# Mutating a nanobody against Shewanella ACP phosphodiesterase

An aspartate on a helix of ACP phosphodiesterase from Shewanella lies where the CDR1 and CDR3 loops of the starting nanobody meet the target. The site around it holds more acidic side chains, a hydrophobic patch and several positive charges.

Target sequence: MNFLAHLHLADISDTHLVANLSGDFAKGNIEQHPKHLQQGIWLHRQIDQITDSHEIIIDLLKLFPKTSRRVAPILVDLVFDHYLAFYWEEYHHQPLDEFCQKAYHQLSTTLELPPTLQAIAPQIIQQDWLSSYQTRQGLDQAIKGVSRRLSKPELFDHAIKDIDKIYIDIEIAFRTFYPQLMAYSRLYSRKTPAAYLP

Starting nanobody: QVQLQESGGGSVQAGGSLTLSCAASGYTSLIKAVGWFRQAPGKENEGVAAIVLSDGDTTYADSVKGRFTISRDNAKDTVYLRMNSLKPEDTAIYYCASSQYEIPKDSYFKYWGQGTQVTVSS

Here is the predicted structure of the unmutated complex.
């Protein structure tokens, strides 16, 4: 899952939003990180593990053309954030703009963030990255942004075209899978190992 | 669920060699890349080497180029780190990690082993 989904799943699970987001930036074992981040990092990893092993996701990845197959998991995560933002009112009671402002406030006030997250946090906030997922143009810009930050940006040369071919298949997969992931996230937040509780 | 187990750590004198192994179990078809990371006392966790399982493409940190070799045995779901010409500064806990992405970006390694200690004495 990508940024908006992890923030959303943390919120509905009554766990720290930015601690969960930090899981994309936290290296190594959970206990190496600041205590106030550990539950969120743990839950982030549980969410990604169930997503990556889920039949719906495995089958969806097989639909990607060979031209984008190597980066298909990245593309699915980005397109899922796009559909989450597009259908936001079906998945959360707060308007998307209010939720994003809550997330940005927490991002600006949380101490001891992973260094990479700390470095990019001002850009995430100033450029309103989370709301930008709502539109196809915002999705396409996010894909281009990810590709520029990688050692092999050419692996994304066909990504936008290949997404177009299966855009509806990705939507169906998201709408079938994401409610299950929401239920899983709530259940697993209650199963946080005692060692990782704040 | 993907599970990773490191082995092969230990103590060696400077100039010596060690080979680390990373055995994967669980949903191993999801693994597209494996990386070795290390954390020395008082330092941040850093990437050492990574391999893309589909084509064998490798990357190395500058500090280990020419001394360390990452390799794979797809039949055994195992990745190796051959460490030659070891220096005291190579002393760290070494972790294997896996990613479902074929891009060796450190932030994409989400499944981590428990670590194995490597100690290089002068």
């Amino acid at each position: 899952m990508n940024f908006l989904a992890h923030l959303h799943l943390a919120d509905i699970s009554d766990t720290h939003l930015v601690a969960n987001l930090s899981g994309d930036f936290a290296k190594g074992n959970i206990e190496q990180h600041p205590k106030h981040l550990q539950q969120g990092i743990w839950l982030h990893r549980q969410i990604d593990q169930i997503t990556d092993s889920h039949e719906i996701i495995i089958d969806l990845l097989k639909l990607f053309p060979k031209t984008s197959r190597r980066v298909a998991p990245i593309l699915v995560d980005l397109v899922f954030d796009h559909y989450l933002a597009f259908y936001w009112e079906e998945y959360h009671h707060q308007p998307l703009d209010e939720f994003c402002q809550k997330a940005y406030h927490q991002l600006s006030t949380t101490l001891e963030l992973p260094p990479t997250l700390q470095a990019i946090a001002p850009q995430i906030i100033q450029q309103d990255w989370l709301s930008s997922y709502q539109t196809r143009q915002g999705l396409d810009q996010a894909i281009k942004g990810v590709s520029r930050r990688l050692s092999k940006p050419e692996l994304f040369d066909h990504a936008i075209k290949d997404i177009d071919k299966i855009y509806i298949d990705i939507e169906i997969a998201f709408r079938t899978f994401y409610p299950q992931l929401m239920a899983y996230s709530r259940l697993y937040s209650r199963k946080t190992p005692a060692a990782y509780l704040p | 669920q993907v599970q990773l187990q490191e082995s092969g750590g230990g103590s060696v004198q400077a100039g010596g060699s060690l080979t680390l192994s990373c055995a994967a179990s669980g949903y191993t078809s999801l693994i597209k890349a494996v990386g070795w990371f290390r954390q020395a006392p008082g330092k941040e966790n850093e990437g050492v080497a990574a391999i893309v399982l589909s084509d064998g493409d490798t990357t190395y940190a500058d500090s280990v180029k020419g001394r360390f070799t990452i390799s794979r045995d797809n039949a055994k779901d195992t990745v190796y780190l051959r460490m030659n010409s070891l220096k005291p500064e190579d002393t760290a806990i070494y972790y294997c990690a896996s990613s479902q992405y074929e891009i060796p970006k450190d932030s994409y390694f989400k499944y981590w082993g428990q670590g194995t200690q490597v100690t290089v004495s002068s």

That aspartate is target D52. Residues are numbered sequentially along each chain, with no antibody numbering scheme. Nothing here is measured: all structures and effects on binding are a model's predictions. Each candidate is made from the running best, initially the starting nanobody, and compared with it.

## Y27M

Binder Y27, in CDR1, rests against target S53. What happens when it becomes methionine?

Prediction: Predicted affinity is about the same, and the mutation is not kept. M27 finds no lasting contact, and the pose shifts, with binder D57 replacing binder D55 as a partner of target R70. The tyrosine's contact seems to contribute little.

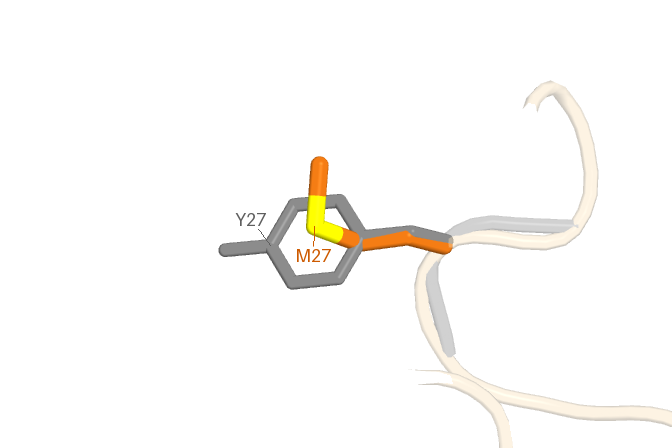
Y27M, with the old binder overlaid on the new pose and no target residue near enough to draw; close-ups show the old side chain in gray, the new in orange and target residues in blue. Here and below, any dashes link polar atoms that lie close in one sampled model; the description keeps to bonds found in a majority of the models.

## I103R

In CDR3, binder I103 sits among the hydrophobic target residues V71, L150 and L155. How does arginine fare there?

Prediction: The candidate scores about level with the running best, which stays. R103 gives up those contacts and lies near the like charges of target R70 and K152. New hydrogen bonds elsewhere, from the binder V2 backbone to target Q49 and from binder K105 to the target R149 backbone, may offset the cost in this candidate.

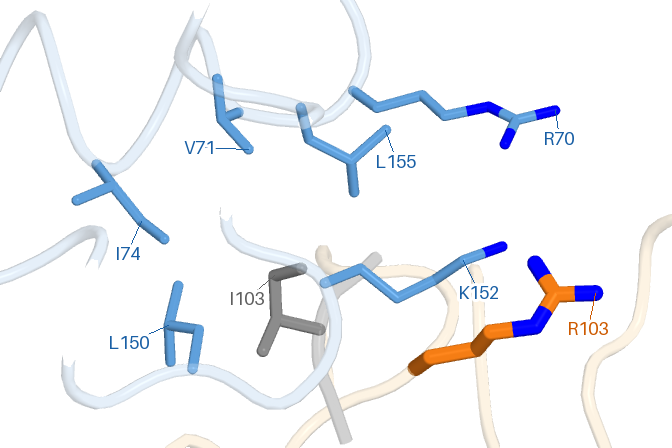
I103R with target R70, V71, L150, K152 and L155.

## L30F

Binder L30, in CDR1, touches target D52, S53 and I58. What does a larger, aromatic phenylalanine do?

Prediction: There is no clear predicted gain or loss, so leucine stays. F30 has no stable contact with the target, while binder Y101 takes over from binder Q100 in hydrogen bonding to target D52. The interface appears able to rearrange around the missing leucine contacts.

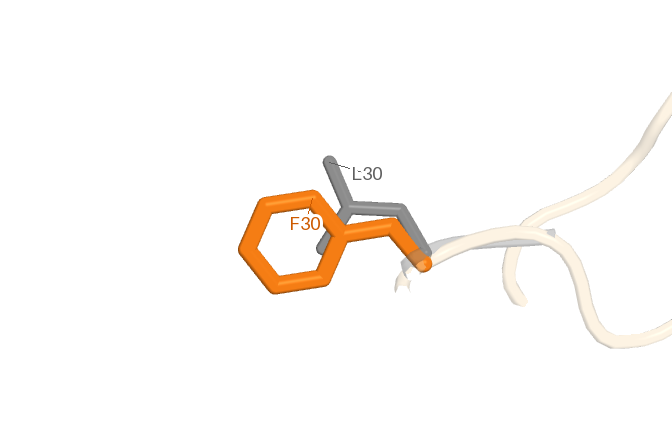
L30F, with the old binder overlaid on the new pose and no target residue near enough to draw.

## E102I

Binder E102, in CDR3, lies against target R70 and forms a salt bridge with it. What if isoleucine takes its place?

Prediction: Predicted affinity falls, and glutamate is retained. I102 still touches R70 but cannot pair with its charge, and binder Y111 loses its hydrogen bond to target D52. Nonpolar contact alone probably does not repay these lost polar interactions.

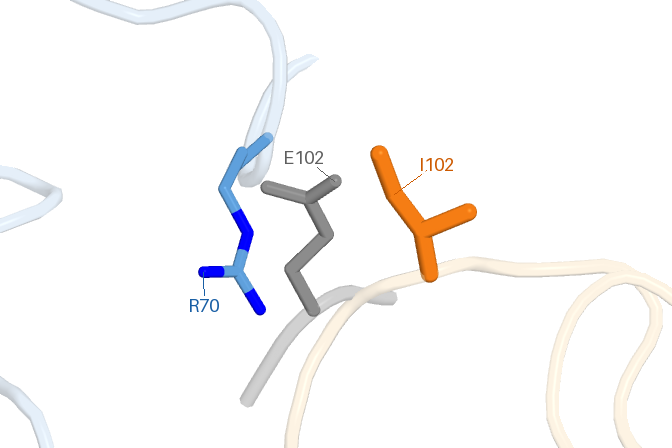
E102I beside target R70.

## K110E

Binder K110, in CDR3, forms salt bridges with target D24 and D48. What follows from reversing its charge with glutamate?

Prediction: The result is a large predicted loss, and the candidate is dropped. The model cannot place this nanobody reliably, so there are no new contacts to read. A likely cause is repulsion between the new carboxylate and the target's aspartates.

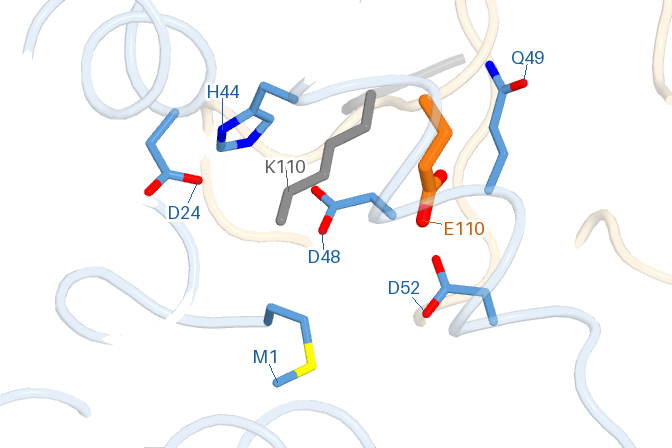
K110E with target D24, H44, D48, Q49 and D52.

## L30R

Binder L30 still meets target D52, S53 and I58. How does a positively charged arginine do at this CDR1 position?

Prediction: Predicted affinity hardly moves, and the running best is unchanged. R30 only grazes target S53 and forms no salt bridge with D52. With aromatic and charged replacements both tolerated, this position probably bears little of the interface.

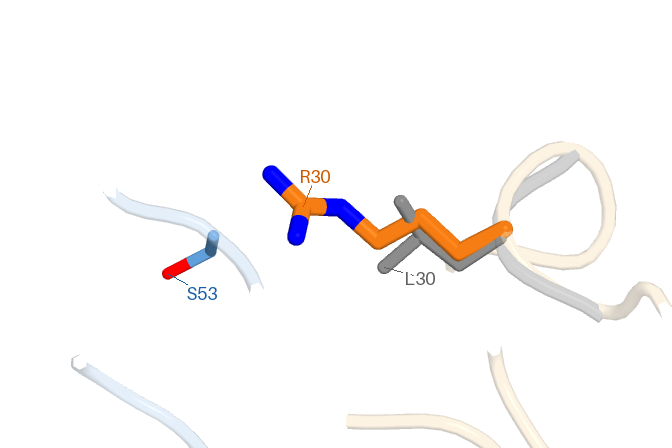
L30R near target S53, with the old binder overlaid on the new pose.

## I103K

What happens if lysine replaces binder I103, the CDR3 residue nestled against target V71, L150 and L155?

Prediction: This candidate scores below the running best and is set aside. K103 lies against target K152, like charge beside like charge. In the binder framework, F37 loses its contact with target K27, and N45 its backbone hydrogen bond to that lysine. Lost hydrophobic contact and repulsion plausibly both count, though the contacts do not clearly explain why arginine was tolerated.

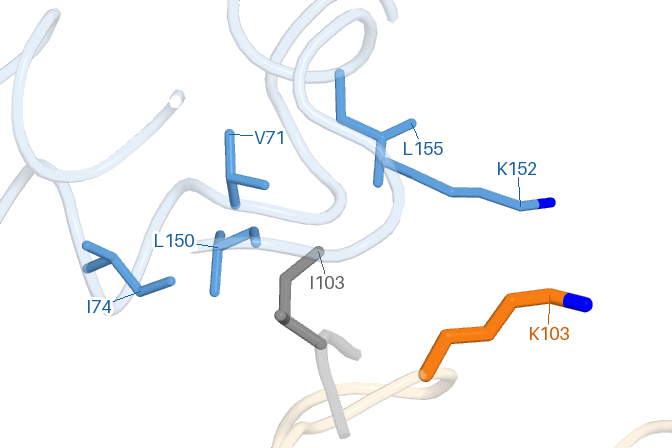
I103K with target V71, I74, L150, K152 and L155.

## Y101R

Binder Y101, in CDR3, leans on target P73 and I74 and hydrogen bonds to target D77. What does arginine do here?

Prediction: Predicted affinity rises, and Y101R is carried forward in the new running best. R101 forms salt bridges with target D52 and D77 while still touching P73. Binder Q100 loses its hydrogen bond to D52, and binder Y111 gains one to target Q49. Arginine probably suits this spot because its long side chain can lie along the proline while its broad, charged tip reaches both aspartates.

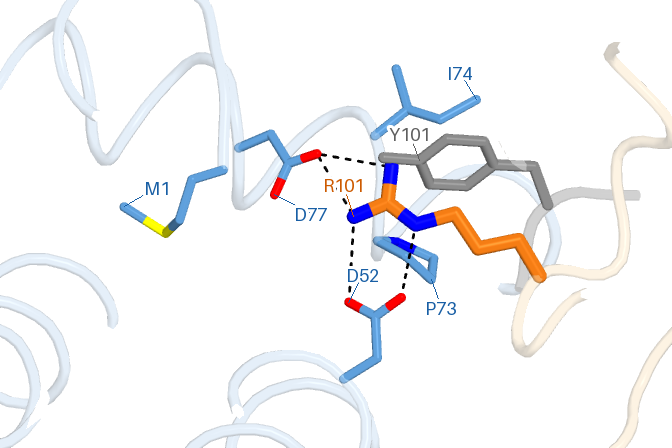
Y101R with target D52, P73, I74 and D77.

## S107V

In the running best, binder S107 in CDR3 touches target D24. How does valine compare?

Prediction: Predicted affinity is lower, so serine remains. V107 also touches D24, and a hydrogen bond to target Q49 passes from binder Y111 to binder Q1. These contacts explain little, but a branched, nonpolar side chain may be a poorer neighbor for a carboxylate than a small hydroxyl.

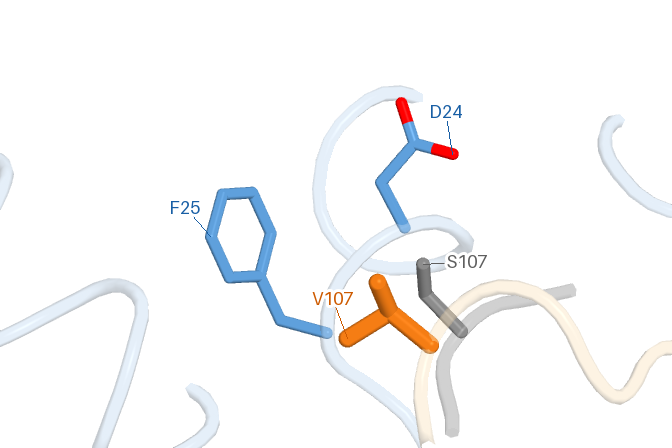
S107V with target D24 and F25.

## D106P

Binder D106, in CDR3, rests on target K27 and pairs with its charge. What comes of a proline here?

Prediction: The candidate scores about the same and is not adopted. P106 stays against K27 without the salt bridge, and binder K105 loses touch with target L150. The charge pair may be worth little, or a stiffer loop may make up for it.

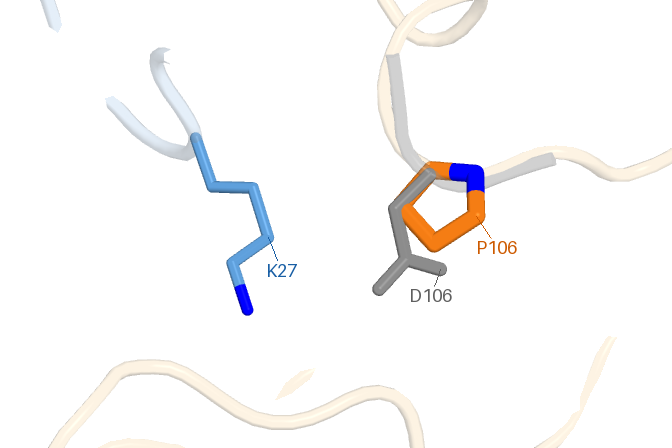
D106P beside target K27.

## Q100K

Binder Q100, next to R101 in CDR3, contacts target D52. What is the effect of making it lysine?

Prediction: Predicted affinity decreases sharply, and glutamine stays. K100 forms salt bridges with target D52 and D77 and touches P73. However, binder R101 loses its bridge to D52 and its contact with P73, and binder I103 comes away from target V71. The adjacent positive side chains probably compete for the same aspartates, disturbing the loop's fit despite the new bridges.

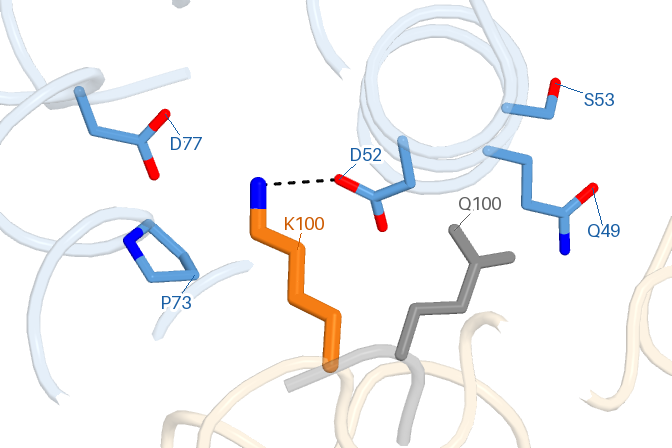
Q100K with target Q49, D52, S53, P73 and D77.

## K105G

Binder K105, in CDR3, lies against target L150. What if glycine removes the side chain?

Prediction: The mutation brings a predicted loss and is not kept. G105 makes only glancing contact with L150. Lysine's hydrocarbon stem likely provides useful packing against the leucine, and glycine may also loosen the loop.

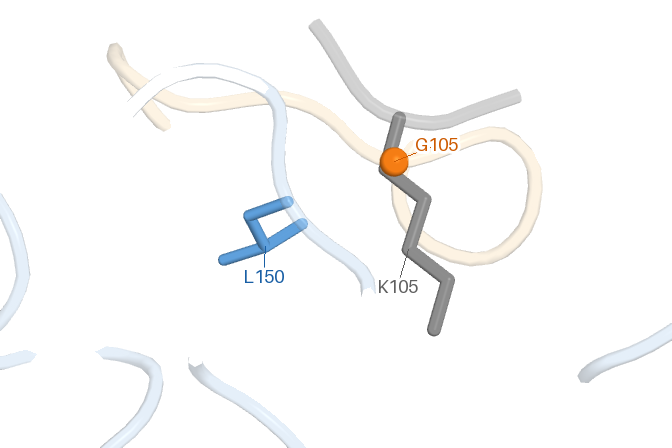
K105G beside target L150.

## K110N

In the running best, binder K110 hydrogen bonds to target H44, touches R45 and D48, and forms a salt bridge with D48. How does a shorter, neutral asparagine fare at this CDR3 position?

Prediction: It scores above the running best and replaces it, so Y101R and K110N both go forward. N110 keeps only the contact with target R45, so the contacts do not explain the gain. One possibility is that lysine pays for sitting beside the positive R45 and for shedding water, whereas a neutral amide is repelled by neither that arginine nor the aspartates. This also suggests that K110E suffers from its added negative charge more than from lost salt bridges.

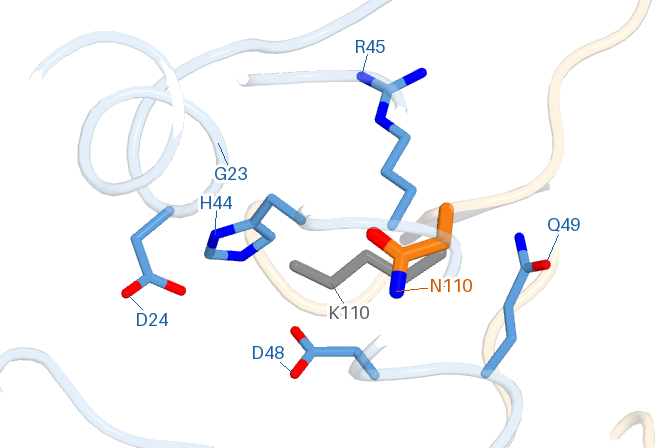
K110N with target D24, H44, R45, D48 and Q49.

## I103F

Binder I103, in CDR3, now rests on target R70 and V71. What does phenylalanine, hydrophobic but bulkier, do here?

Prediction: Predicted affinity falls, leaving isoleucine in place. F103 touches target K152 and L155 instead of R70 and V71. The ring may not fit where the compact isoleucine does, which suggests that shape matters as well as hydrophobicity.

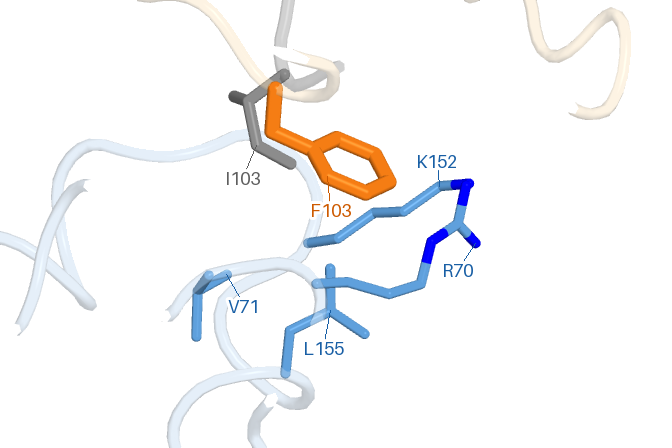
I103F with target R70, V71, K152 and L155.

## L30I

In the running best, binder L30 in CDR1 only brushes target S53. What changes with its isomer, isoleucine?

Prediction: Predicted affinity holds steady, and the running best stands. I30 makes no persistent contact, although binder Q100 gains a hydrogen bond to target S53. Once again, the side chain at position 30 seems to matter little.

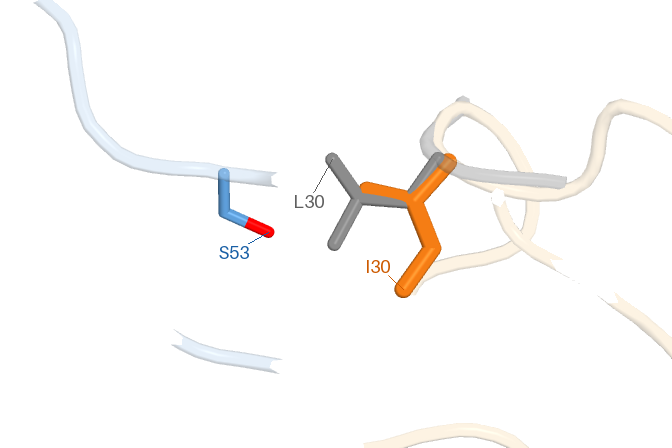
L30I near target S53.

## I103R alongside Y101R and K110N

With R101 and N110 in the binder's CDR3, I103 contacts target R70 and V71. How does arginine fare at position 103 in this setting?

Prediction: The candidate scores far below the running best and is discarded. R103 touches target L155 but sits near the positive R70 and K152. Repulsion and lost packing are the likely costs, and this time no new contacts appear elsewhere to offset them. A mutation that is neutral in one background can thus bring a large predicted loss in another.

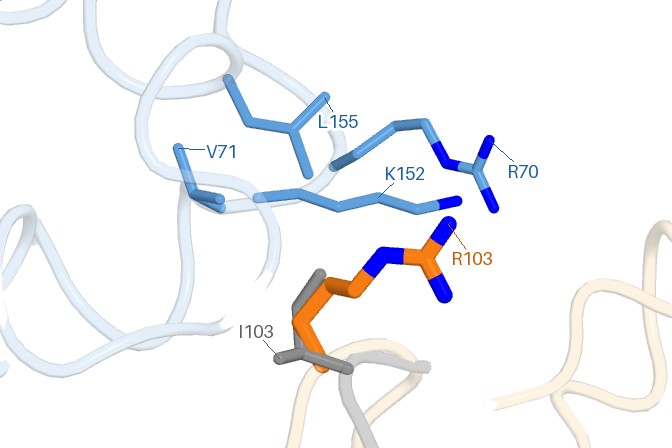
I103R with target R70, V71, K152 and L155.

## The final design: Y101R and K110N

The best design overall carries Y101R and K110N. Its predicted affinity is far higher than that of the starting nanobody, and its interface is modelled with confidence.

Final nanobody: QVQLQESGGGSVQAGGSLTLSCAASGYTSLIKAVGWFRQAPGKENEGVAAIVLSDGDTTYADSVKGRFTISRDNAKDTVYLRMNSLKPEDTAIYYCASSQREIPKDSYFNYWGQGTQVTVSS

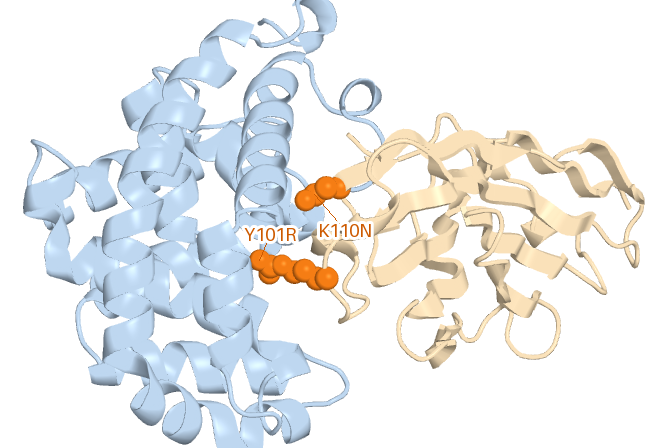
The whole final complex, with the target in pale blue, the binder in pale orange and the side chains from Y101R and K110N as orange spheres.

## What does this target want from a binder?

The predictions favor an interface carried mainly by CDR3. At binder position 101 they favor arginine, which spans target D52 and D77, with neutral glutamine beside it at 100. At 103 they favor a compact hydrophobic residue against target V71, since no replacement tried scores above isoleucine. At 110, near both acidic and basic target residues, neutral asparagine is preferred.

They also favor keeping the binder's small, polar S107 against target D24 and its long K105 against target L150. Glutamate is preferred to isoleucine at binder 102, although its initial salt bridge with target R70 is not among the final contacts. Binder framework residues F37, N45 and W112 gather around target K27, and binder D57 in CDR2 pairs with target K152, but no candidate tests these positions. Binder positions 27, 30 and 106 tolerate the mutations tried without a predicted gain.

In the binder, the predictions argue against a negative charge at 110, a lysine at 100 competing with R101, positive charge or a bulky ring at 103, valine at 107 and glycine at 105. They favor judging each charge by all of its neighbors, because a new salt bridge can accompany a predicted loss and a lost one a predicted gain.